The binder covers a patch of a bacterial autotransporter domain-containing protein made of neighbouring strands and the loops around them. The patch is rich in glycine and serine, which leave the backbone within reach, and also offers a proline, a few hydrophobic side chains and a pair of arginines. The binder is a helical miniprotein of 81 residues.

Target sequence: MAKSGQNANSFVGRWSYRSFLNNADLKAEPNDLLFGSGTIHLKEEAQDRMGGTIGGPGWSLDLHGSLAYGSPMEARFQGQGIVSGAEWIYAYVGWLVPVWPNSTNALQTAAMVGSVTRVIAHPSGNGGASPAGVVASFYAVRQS

Starting binder sequence: MERELFEVLKEFFPEEEARQILAQVRQRRANSNYKGGDDEQVRYFFMDLGLEVQKRSIDFRITEAVTRLADRILRERARQR

This is the structural model for those sequences.
Amino acid sequence: MAKSGQNANSFVGRWSYRSFLNNADLKAEPNDLLFGSGTIHLKEEAQDRMGGTIGGPGWSLDLHGSLAYGSPMEARFQGQGIVSGAEWIYAYVGWLVPVWPNSTNALQTAAMVGSVTRVIAHPSGNGGASPAGVVASFYAVRQS
Amino acid sequence: MERELFEVLKEFFPEEEARQILAQVRQRRANSNYKGGDDEQVRYFFMDLGLEVQKRSIDFRITEAVTRLADRILRERARQR
Repeated sequence: MAKSGQNANSFVGRWSYRSFLNNADLKAEPNDLLFGSGTIHLKEEAQDRMGGTIGGPGWSLDLHGSLAYGSPMEARFQGQGIVSGAEWIYAYVGWLVPVWPNSTNALQTAAMVGSVTRVIAHPSGNGGASPAGVVASFYAVRQS
Repeated sequence: MERELFEVLKEFFPEEEARQILAQVRQRRANSNYKGGDDEQVRYFFMDLGLEVQKRSIDFRITEAVTRLADRILRERARQR
């Protein structure tokens, strides 16, 4: 049997993160939809509370959030930081992808999936602003 | 900056692919409409680089190596102002 604390907080760890715009055009290549990429590092700060970072080359946000009890259990966290002098705020909701004990896929690894929302607008690296309210889907694979 | 970055990429990619990655990021930045200062342009270069390397490899050590280099370079530039 798995230890209770590890099952309840299996979100702790380091995850390779990618997010993708939700585009209805099925002919779009997945890499053309890439919204963000980086590493999530989640740690337990208190019972049912999580902290950590999400970031990549040139950017980093401080994460704070919690477990949200339900079926399935979710991790809900917000990332905040200053990037190029502007505040970035992103909200994440994620859950663990099931791994079934009778699966024959020996290459399965723990994964988290969910949504990311740009909570406030901020300057864009392509000119103008990245608008608030954009929602993308994320997929994160555990690294350790 | 670009020579150090090229050496980091060569740890994970064949030399020709490392050149292609950098060329694609330079082209994307050149085609952008971003008009900010030099430090912000360096930051956005690294952000675009992060996306480009993750399109090509699931090896997450690459992202960590490039992030460490980006953090150092951006901190050094901030101190020089």

All structures and binding outcomes here are computed predictions, and none has been measured.

At the start, the binder's third helix lies across the target from S84 and G58 to L34, S37 and N31. Its fourth helix covers target P57 and reaches R14, while its second helix and the following loop meet target G125. Each trial mutates the parent sequence, meaning the best design so far, and is compared with it.

Trial 1 is F46V/K55E, and predicted affinity for the target is greatly reduced. In the binder's third helix, F46 rests on target P57, while K55 lies against target N31 and L34 and hydrogen-bonds to N31 through its backbone. The variant has no reliable bound pose. Shrinking the aromatic ring or reversing the charge could be responsible, and this trial cannot separate the two.

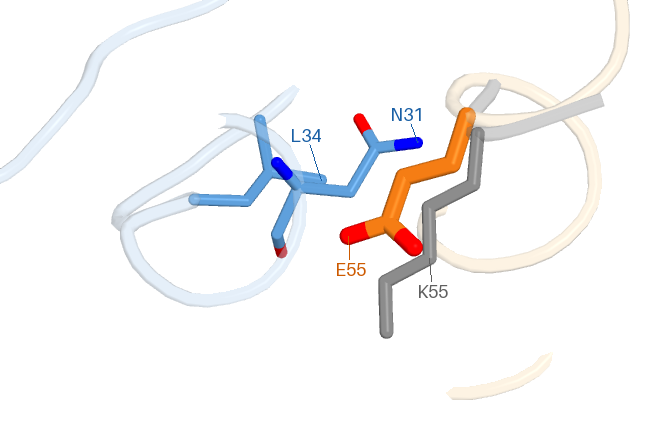
K55E near target N31 and L34, with the variant laid onto the earlier design's pose, the old side chain gray, the new one orange and target residues blue. In every panel, a dashed line is a polar contact in that particular model; the discussion ignores those that don't recur across predictions.

Trial 2 is L51M, which on this prediction would make binding stronger. Midway along the third helix, methionine touches target L34 and G36 just as leucine does, so the contacts alone do not explain the gain. A longer, more flexible side chain may settle more easily against the strand. L51M enters the parent sequence.

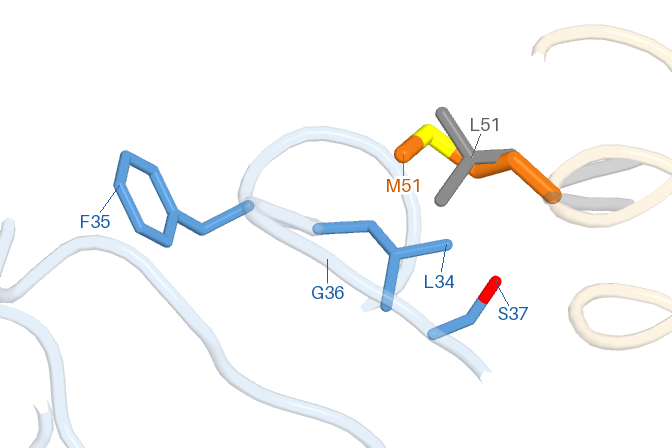
L51M beside target L34, F35, G36 and S37.

In trial 3, the binder bearing Y34R/R43E is predicted to engage the target far less tightly than the parent sequence does. Binder Y34, in a loop, leans on target G125. Arginine there spreads over P123, G125, N126 and G127 and hydrogen-bonds to the S124 backbone. In the third helix, R43 bonds to the target's G58 backbone and touches G58 and S84, whereas glutamate bonds to S84 and lets go of G58. The added contacts evidently do not make up for what the pair disturbs, and both mutations are dropped.

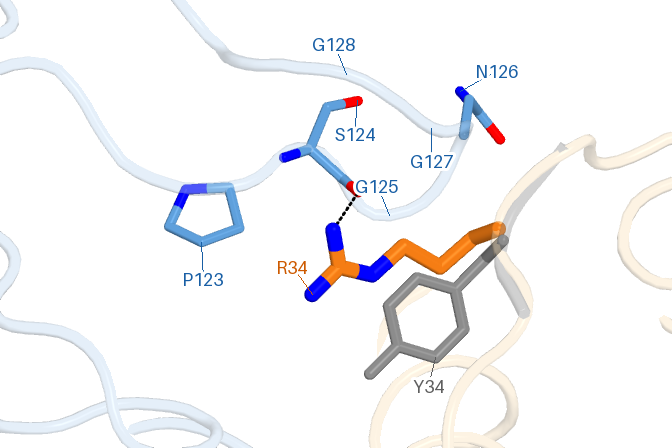
Y34R beside the target stretch from P123 to G128.

For the N33Y/K55A variant in trial 4, the predicted strength of binding shrinks sharply. The binder's loop residue N33 only grazes target N126 and G127, while K55 has firmer contacts with N31 and L34. No dependable pose emerges. K55 is again a suspect, but the bulky new tyrosine could also contribute.

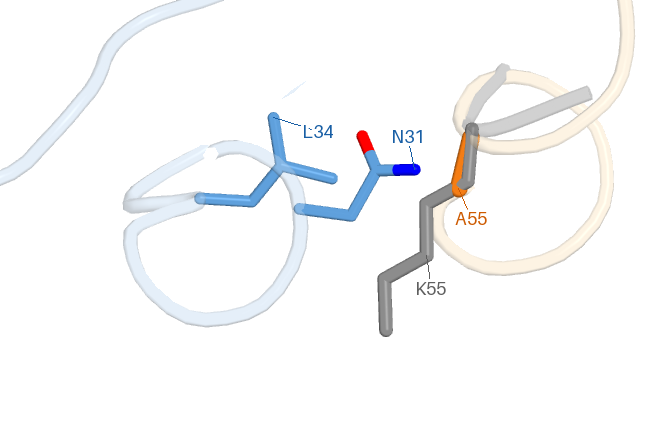
K55A next to target N31 and L34.

Trial 5 checks Y34R alone in silico, and it looks like a downgrade. Arginine extends the contact from target G125 to N126 and G127, and binder S32 gains a hydrogen bond to the G125 backbone. Touching more residues is not enough, perhaps because a flat ring suits a glycine surface better than a flexible, charged chain. The loss is smaller than in trial 3, suggesting that R43E adds a cost of its own there.

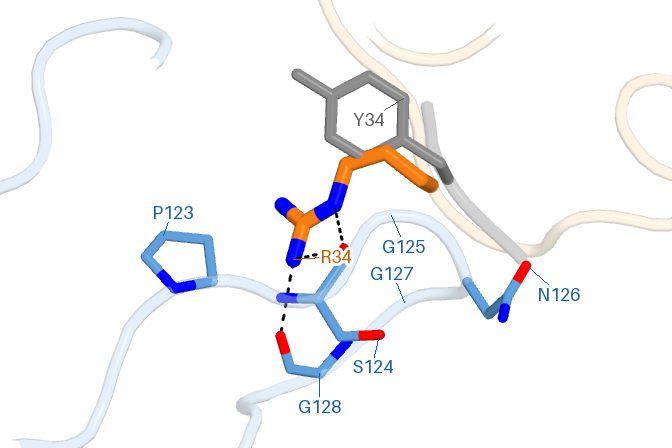
Y34R with target P123, S124, G125, N126, G127 and G128.

Trial 6 is T63Y, and predicted affinity is improved. Threonine, in the fourth helix, scarcely reaches target T39 and P57. Tyrosine lies over S37, G38, G56 and P57, and hydrogen-bonds to the S37 side chain and the backbone of S37 and G38. Glycines leave room for a ring and expose backbone to its hydroxyl, which probably explains the gain. Nearby, binder F60 shifts from target R14 toward S16 and T39, and binder Q54 loses its bond to S37. T63Y is carried forward.

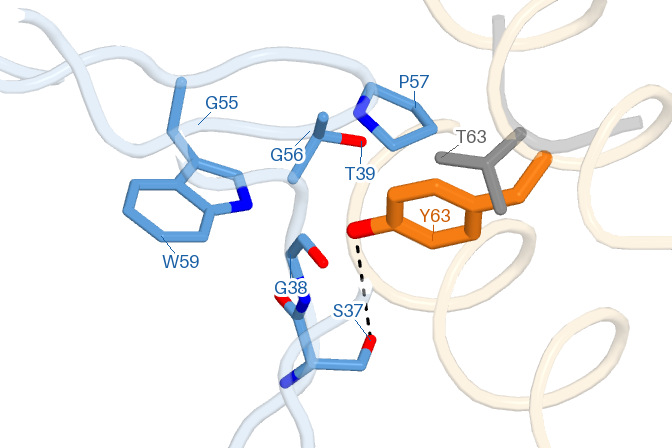
T63Y among target S37, G38, T39, G56 and P57.

Trial 7 is E64L, which on this prediction would make binding much weaker. E64, in the fourth helix, forms a salt bridge with target R14. Leucine cannot pair with that charge and hardly meets the arginine. Binder M51 also slips off target G36, and F60 moves from S16 back toward R14. The salt bridge appears to help hold the binder in position.

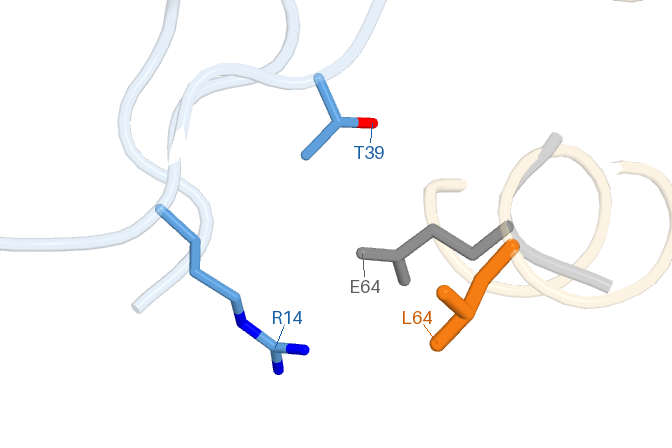
E64L facing target R14 and T39.

In trial 8, the binder bearing K55L is modelled as engaging the target far less tightly than the parent sequence does. Leucine still touches target N31 and L34, but the hydrogen bond from the binder's backbone to N31 disappears, as does the contact of M51 with target G36. Since that bond uses the backbone, lysine may matter by seating the end of the helix. This single mutation shows that K55 is sensitive in its own right, consistent with trials 1 and 4.

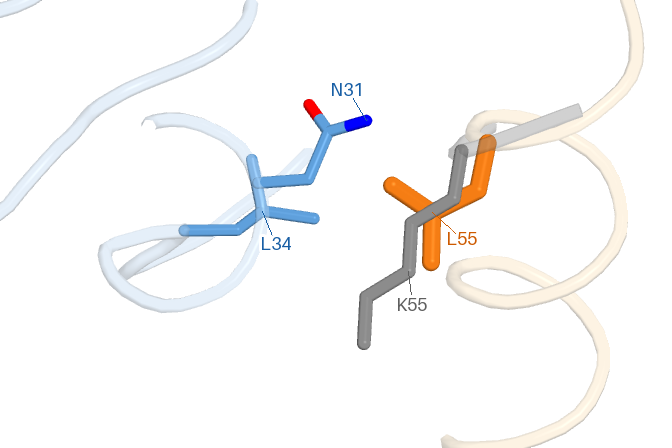
K55L against target N31 and L34.

For the Y44L variant in trial 9, the predicted strength of binding falls. From the third helix, tyrosine covers target S124 and G125, while leucine reaches only G125. The broad ring probably covers this exposed stretch better than a shorter, branched side chain can.

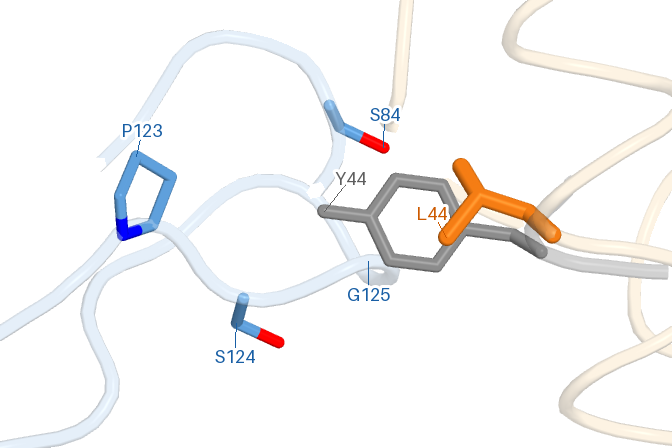
Y44L near target S84, P123, S124 and G125.

Trial 10 checks F46L in silico, and it looks like a wash. Leucine takes over phenylalanine's contact with target P57, though binder Y44 loses touch with target S124 and Y63 loses its bond to the S37 side chain. A sizeable hydrophobic group seems sufficient against the proline. With no gain, the parent sequence keeps F46.

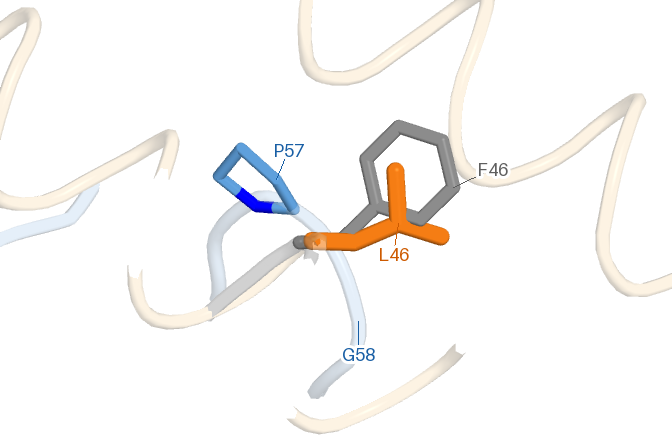
F46L beside target P57 and G58.

Trial 11 is R29E/L74E, and predicted affinity is greatly reduced. R29, in the binder's second helix, hydrogen-bonds to the backbone of target G125, while L74, in the fourth, only brushes target G58. The variant cannot be placed on the target with confidence. Glutamate cannot donate a hydrogen bond as arginine does, and a charge at 74 might disturb the binder's own packing, so either could be at fault.

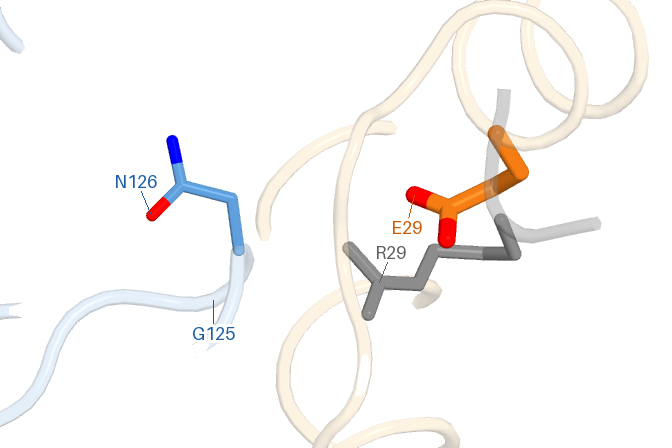
R29E near target G125 and N126.

Trial 12 is R29H, which on this prediction would make binding weaker. Histidine gives up the bond to the target's G125 backbone and finds no lasting contact, presumably because it lacks arginine's reach. Binder K35 picks up a backbone bond to G125, but R43 and Y44 lose their contacts with target S84 and S124, respectively.

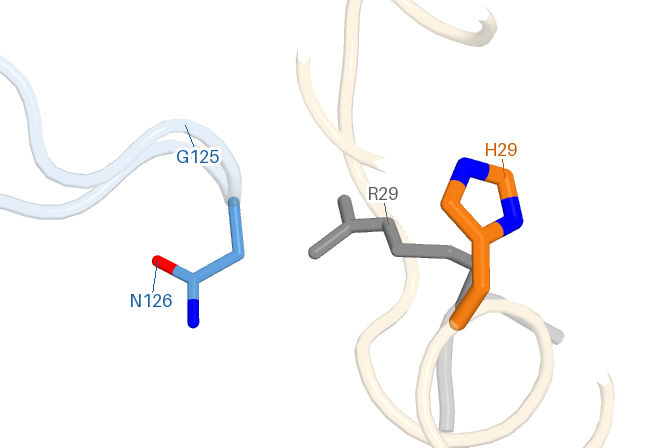
R29H with target G125 and N126.

In trial 13, the binder bearing Y44D is expected to engage the target far less tightly than the parent sequence does. Where tyrosine covers target S124 and G125, aspartate only skims G125. Together with Y44L, this suggests a trend: the less of this surface position 44 covers, the poorer the result. A charge with no partner may add to the penalty.

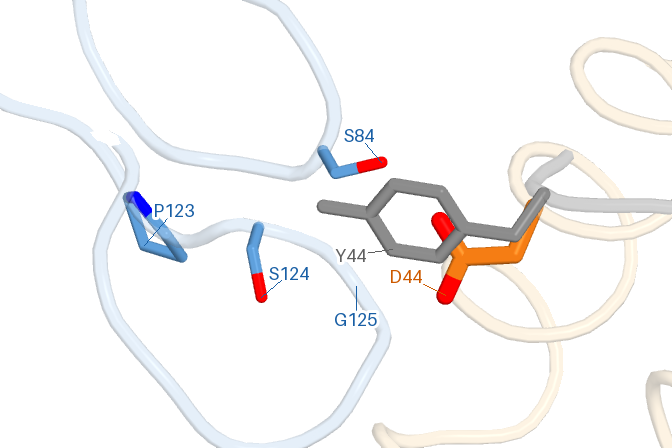
Y44D near target S84, P123, S124 and G125.

For the Q54S/F60H variant in trial 14, the predicted strength of binding grows. Near the end of the third helix, Q54 rests against target R18 and S37. Serine instead hydrogen-bonds to S37, and the binder's backbone at 54 and 57 bonds to R18. In the fourth helix, histidine keeps phenylalanine's contacts with target S16 and Q143 and turns the T39 contact into a hydrogen bond. Binder Y63 loses its bond to the S37 side chain. Polar partners plausibly suit these hydroxyl-rich strands, though neither mutation can be credited alone. Both join the parent sequence.

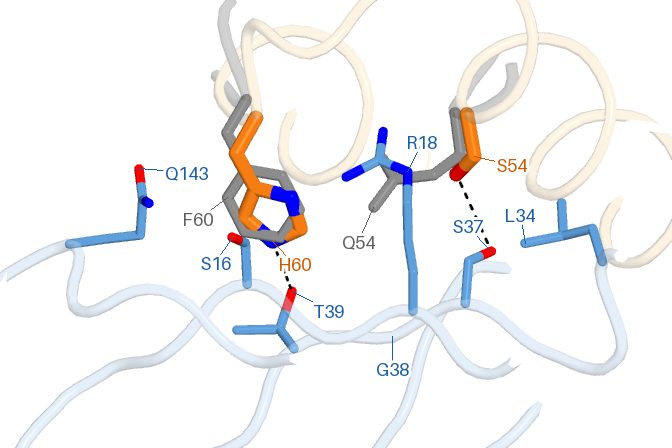
Q54S/F60H among target S16, R18, S37, T39 and Q143.

Trial 15 checks M51E in silico, and it looks neutral. Glutamate keeps the contact with target L34 and gives up G36. Position 51 therefore seems not to require a purely hydrophobic residue, perhaps because glutamate's carbon chain can meet L34 while its charge faces water. M51 stays.

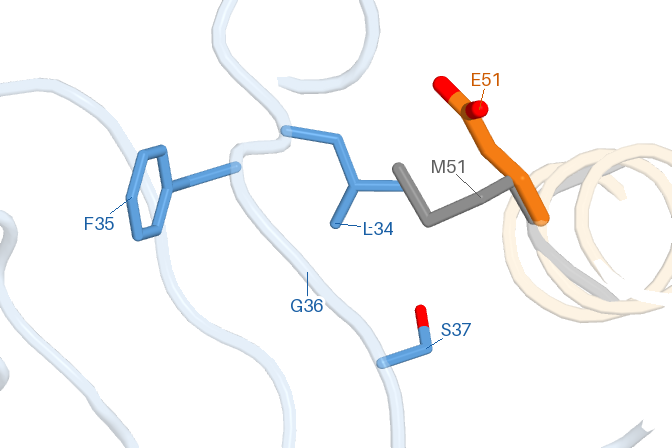
M51E beside target L34, F35, G36 and S37.

Trial 16 is K55Y/T67W, and predicted affinity is greatly reduced. The pair replaces the lysine at target N31 and L34 and a fourth-helix threonine that sits against target G56 and P57. No trustworthy pose results. Tryptophan may be too large for that spot, but K55 is already known to be sensitive, so the cause remains open.

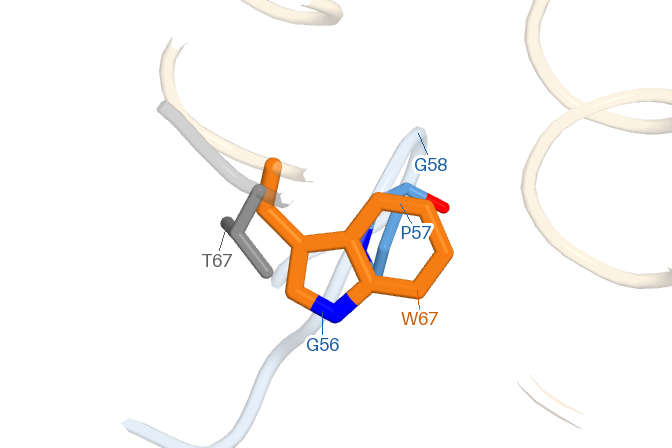
T67W near target G56, P57 and G58, with the variant laid onto the earlier design's pose.

Trial 17 is S54G/I58L, which on this prediction would make binding weaker. Glycine keeps the backbone bond to target R18 but has no hydroxyl for S37. In the binder's next loop, I58 has little contact with R18, whereas leucine touches R18 and S16 and bonds to S16 through its backbone. Binder Y63 also leaves target G56 and trades the S37 backbone for its side chain. The lost serine bond or a looser helix may outweigh the additions, though the mutations are not separated.

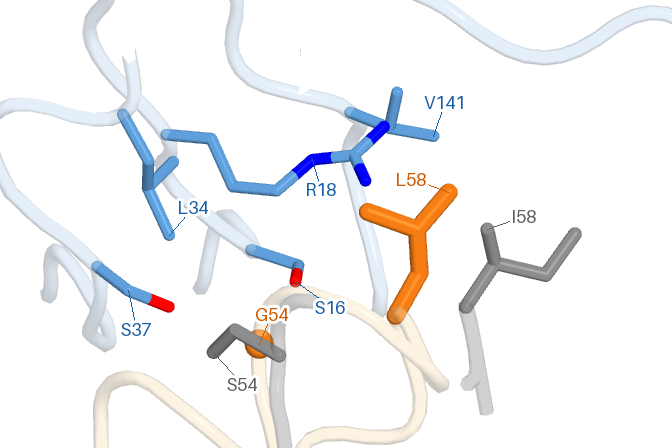
S54G/I58L near target S16, R18, L34 and S37.

In trial 18, the binder bearing I62V is predicted to engage the target about as tightly as the parent sequence does. Neither side chain at this fourth-helix position keeps any regular contact with the target, so removing a methyl group understandably changes little. I62 stays.

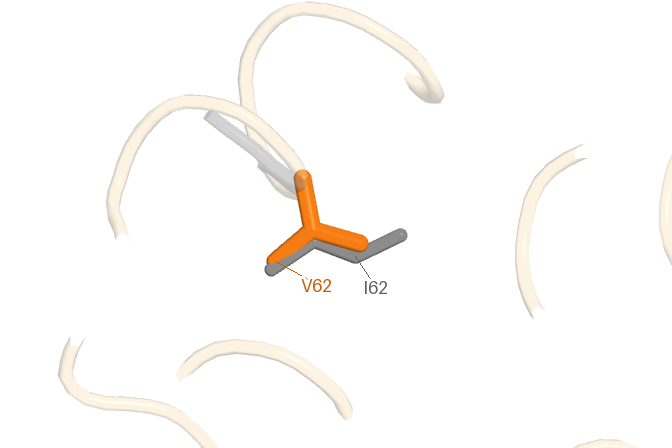
I62V, with no target residue close enough to be drawn.

The best design is the one from trial 14, which carries L51M/Q54S/F60H/T63Y. It is predicted to bind far better than the starting design, and its interface is modelled with confidence.

Final binder sequence: MERELFEVLKEFFPEEEARQILAQVRQRRANSNYKGGDDEQVRYFFMDLGMEVSKRSIDHRIYEAVTRLADRILRERARQR

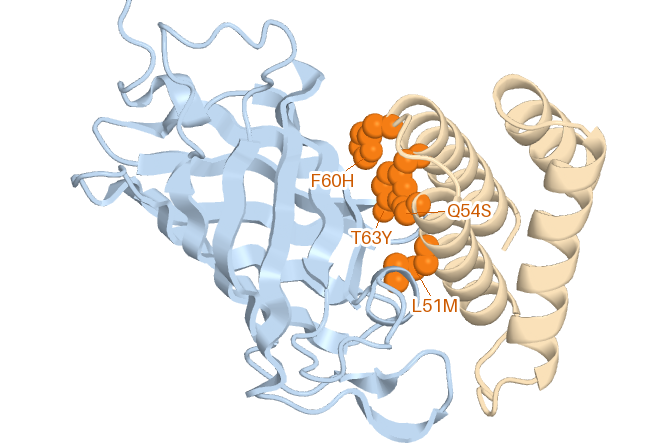
The whole final complex, with the target pale blue, the binder pale orange and the side chains that differ from the start as orange spheres.

Against this target, the predictions favor flat rings over exposed backbone. Binder Y63 covers target S37, G38, G56 and P57 while adding a hydrogen bond, Y44 covers S124 and G125, and Y34 also rests on G125. Along the polar strands, they favor S54 and H60 as a pair, bonding to target S37 and T39. Around target P57, binder position 46 accepts phenylalanine or leucine, alongside the compact V66, T67 and A70. At 51, methionine does better than leucine against target L34, and glutamate does about as well as methionine.

The predictions also favor keeping the binder's charged anchors: E64 for the salt bridge with target R14, K55 at N31 and L34, R29 for the G125 backbone and, on less direct evidence, R43 for the G58 backbone. The changes to avoid are removing those anchors, shrinking Y44 or making it acidic, and trading a well-placed ring such as Y34 for a side chain that merely touches more residues.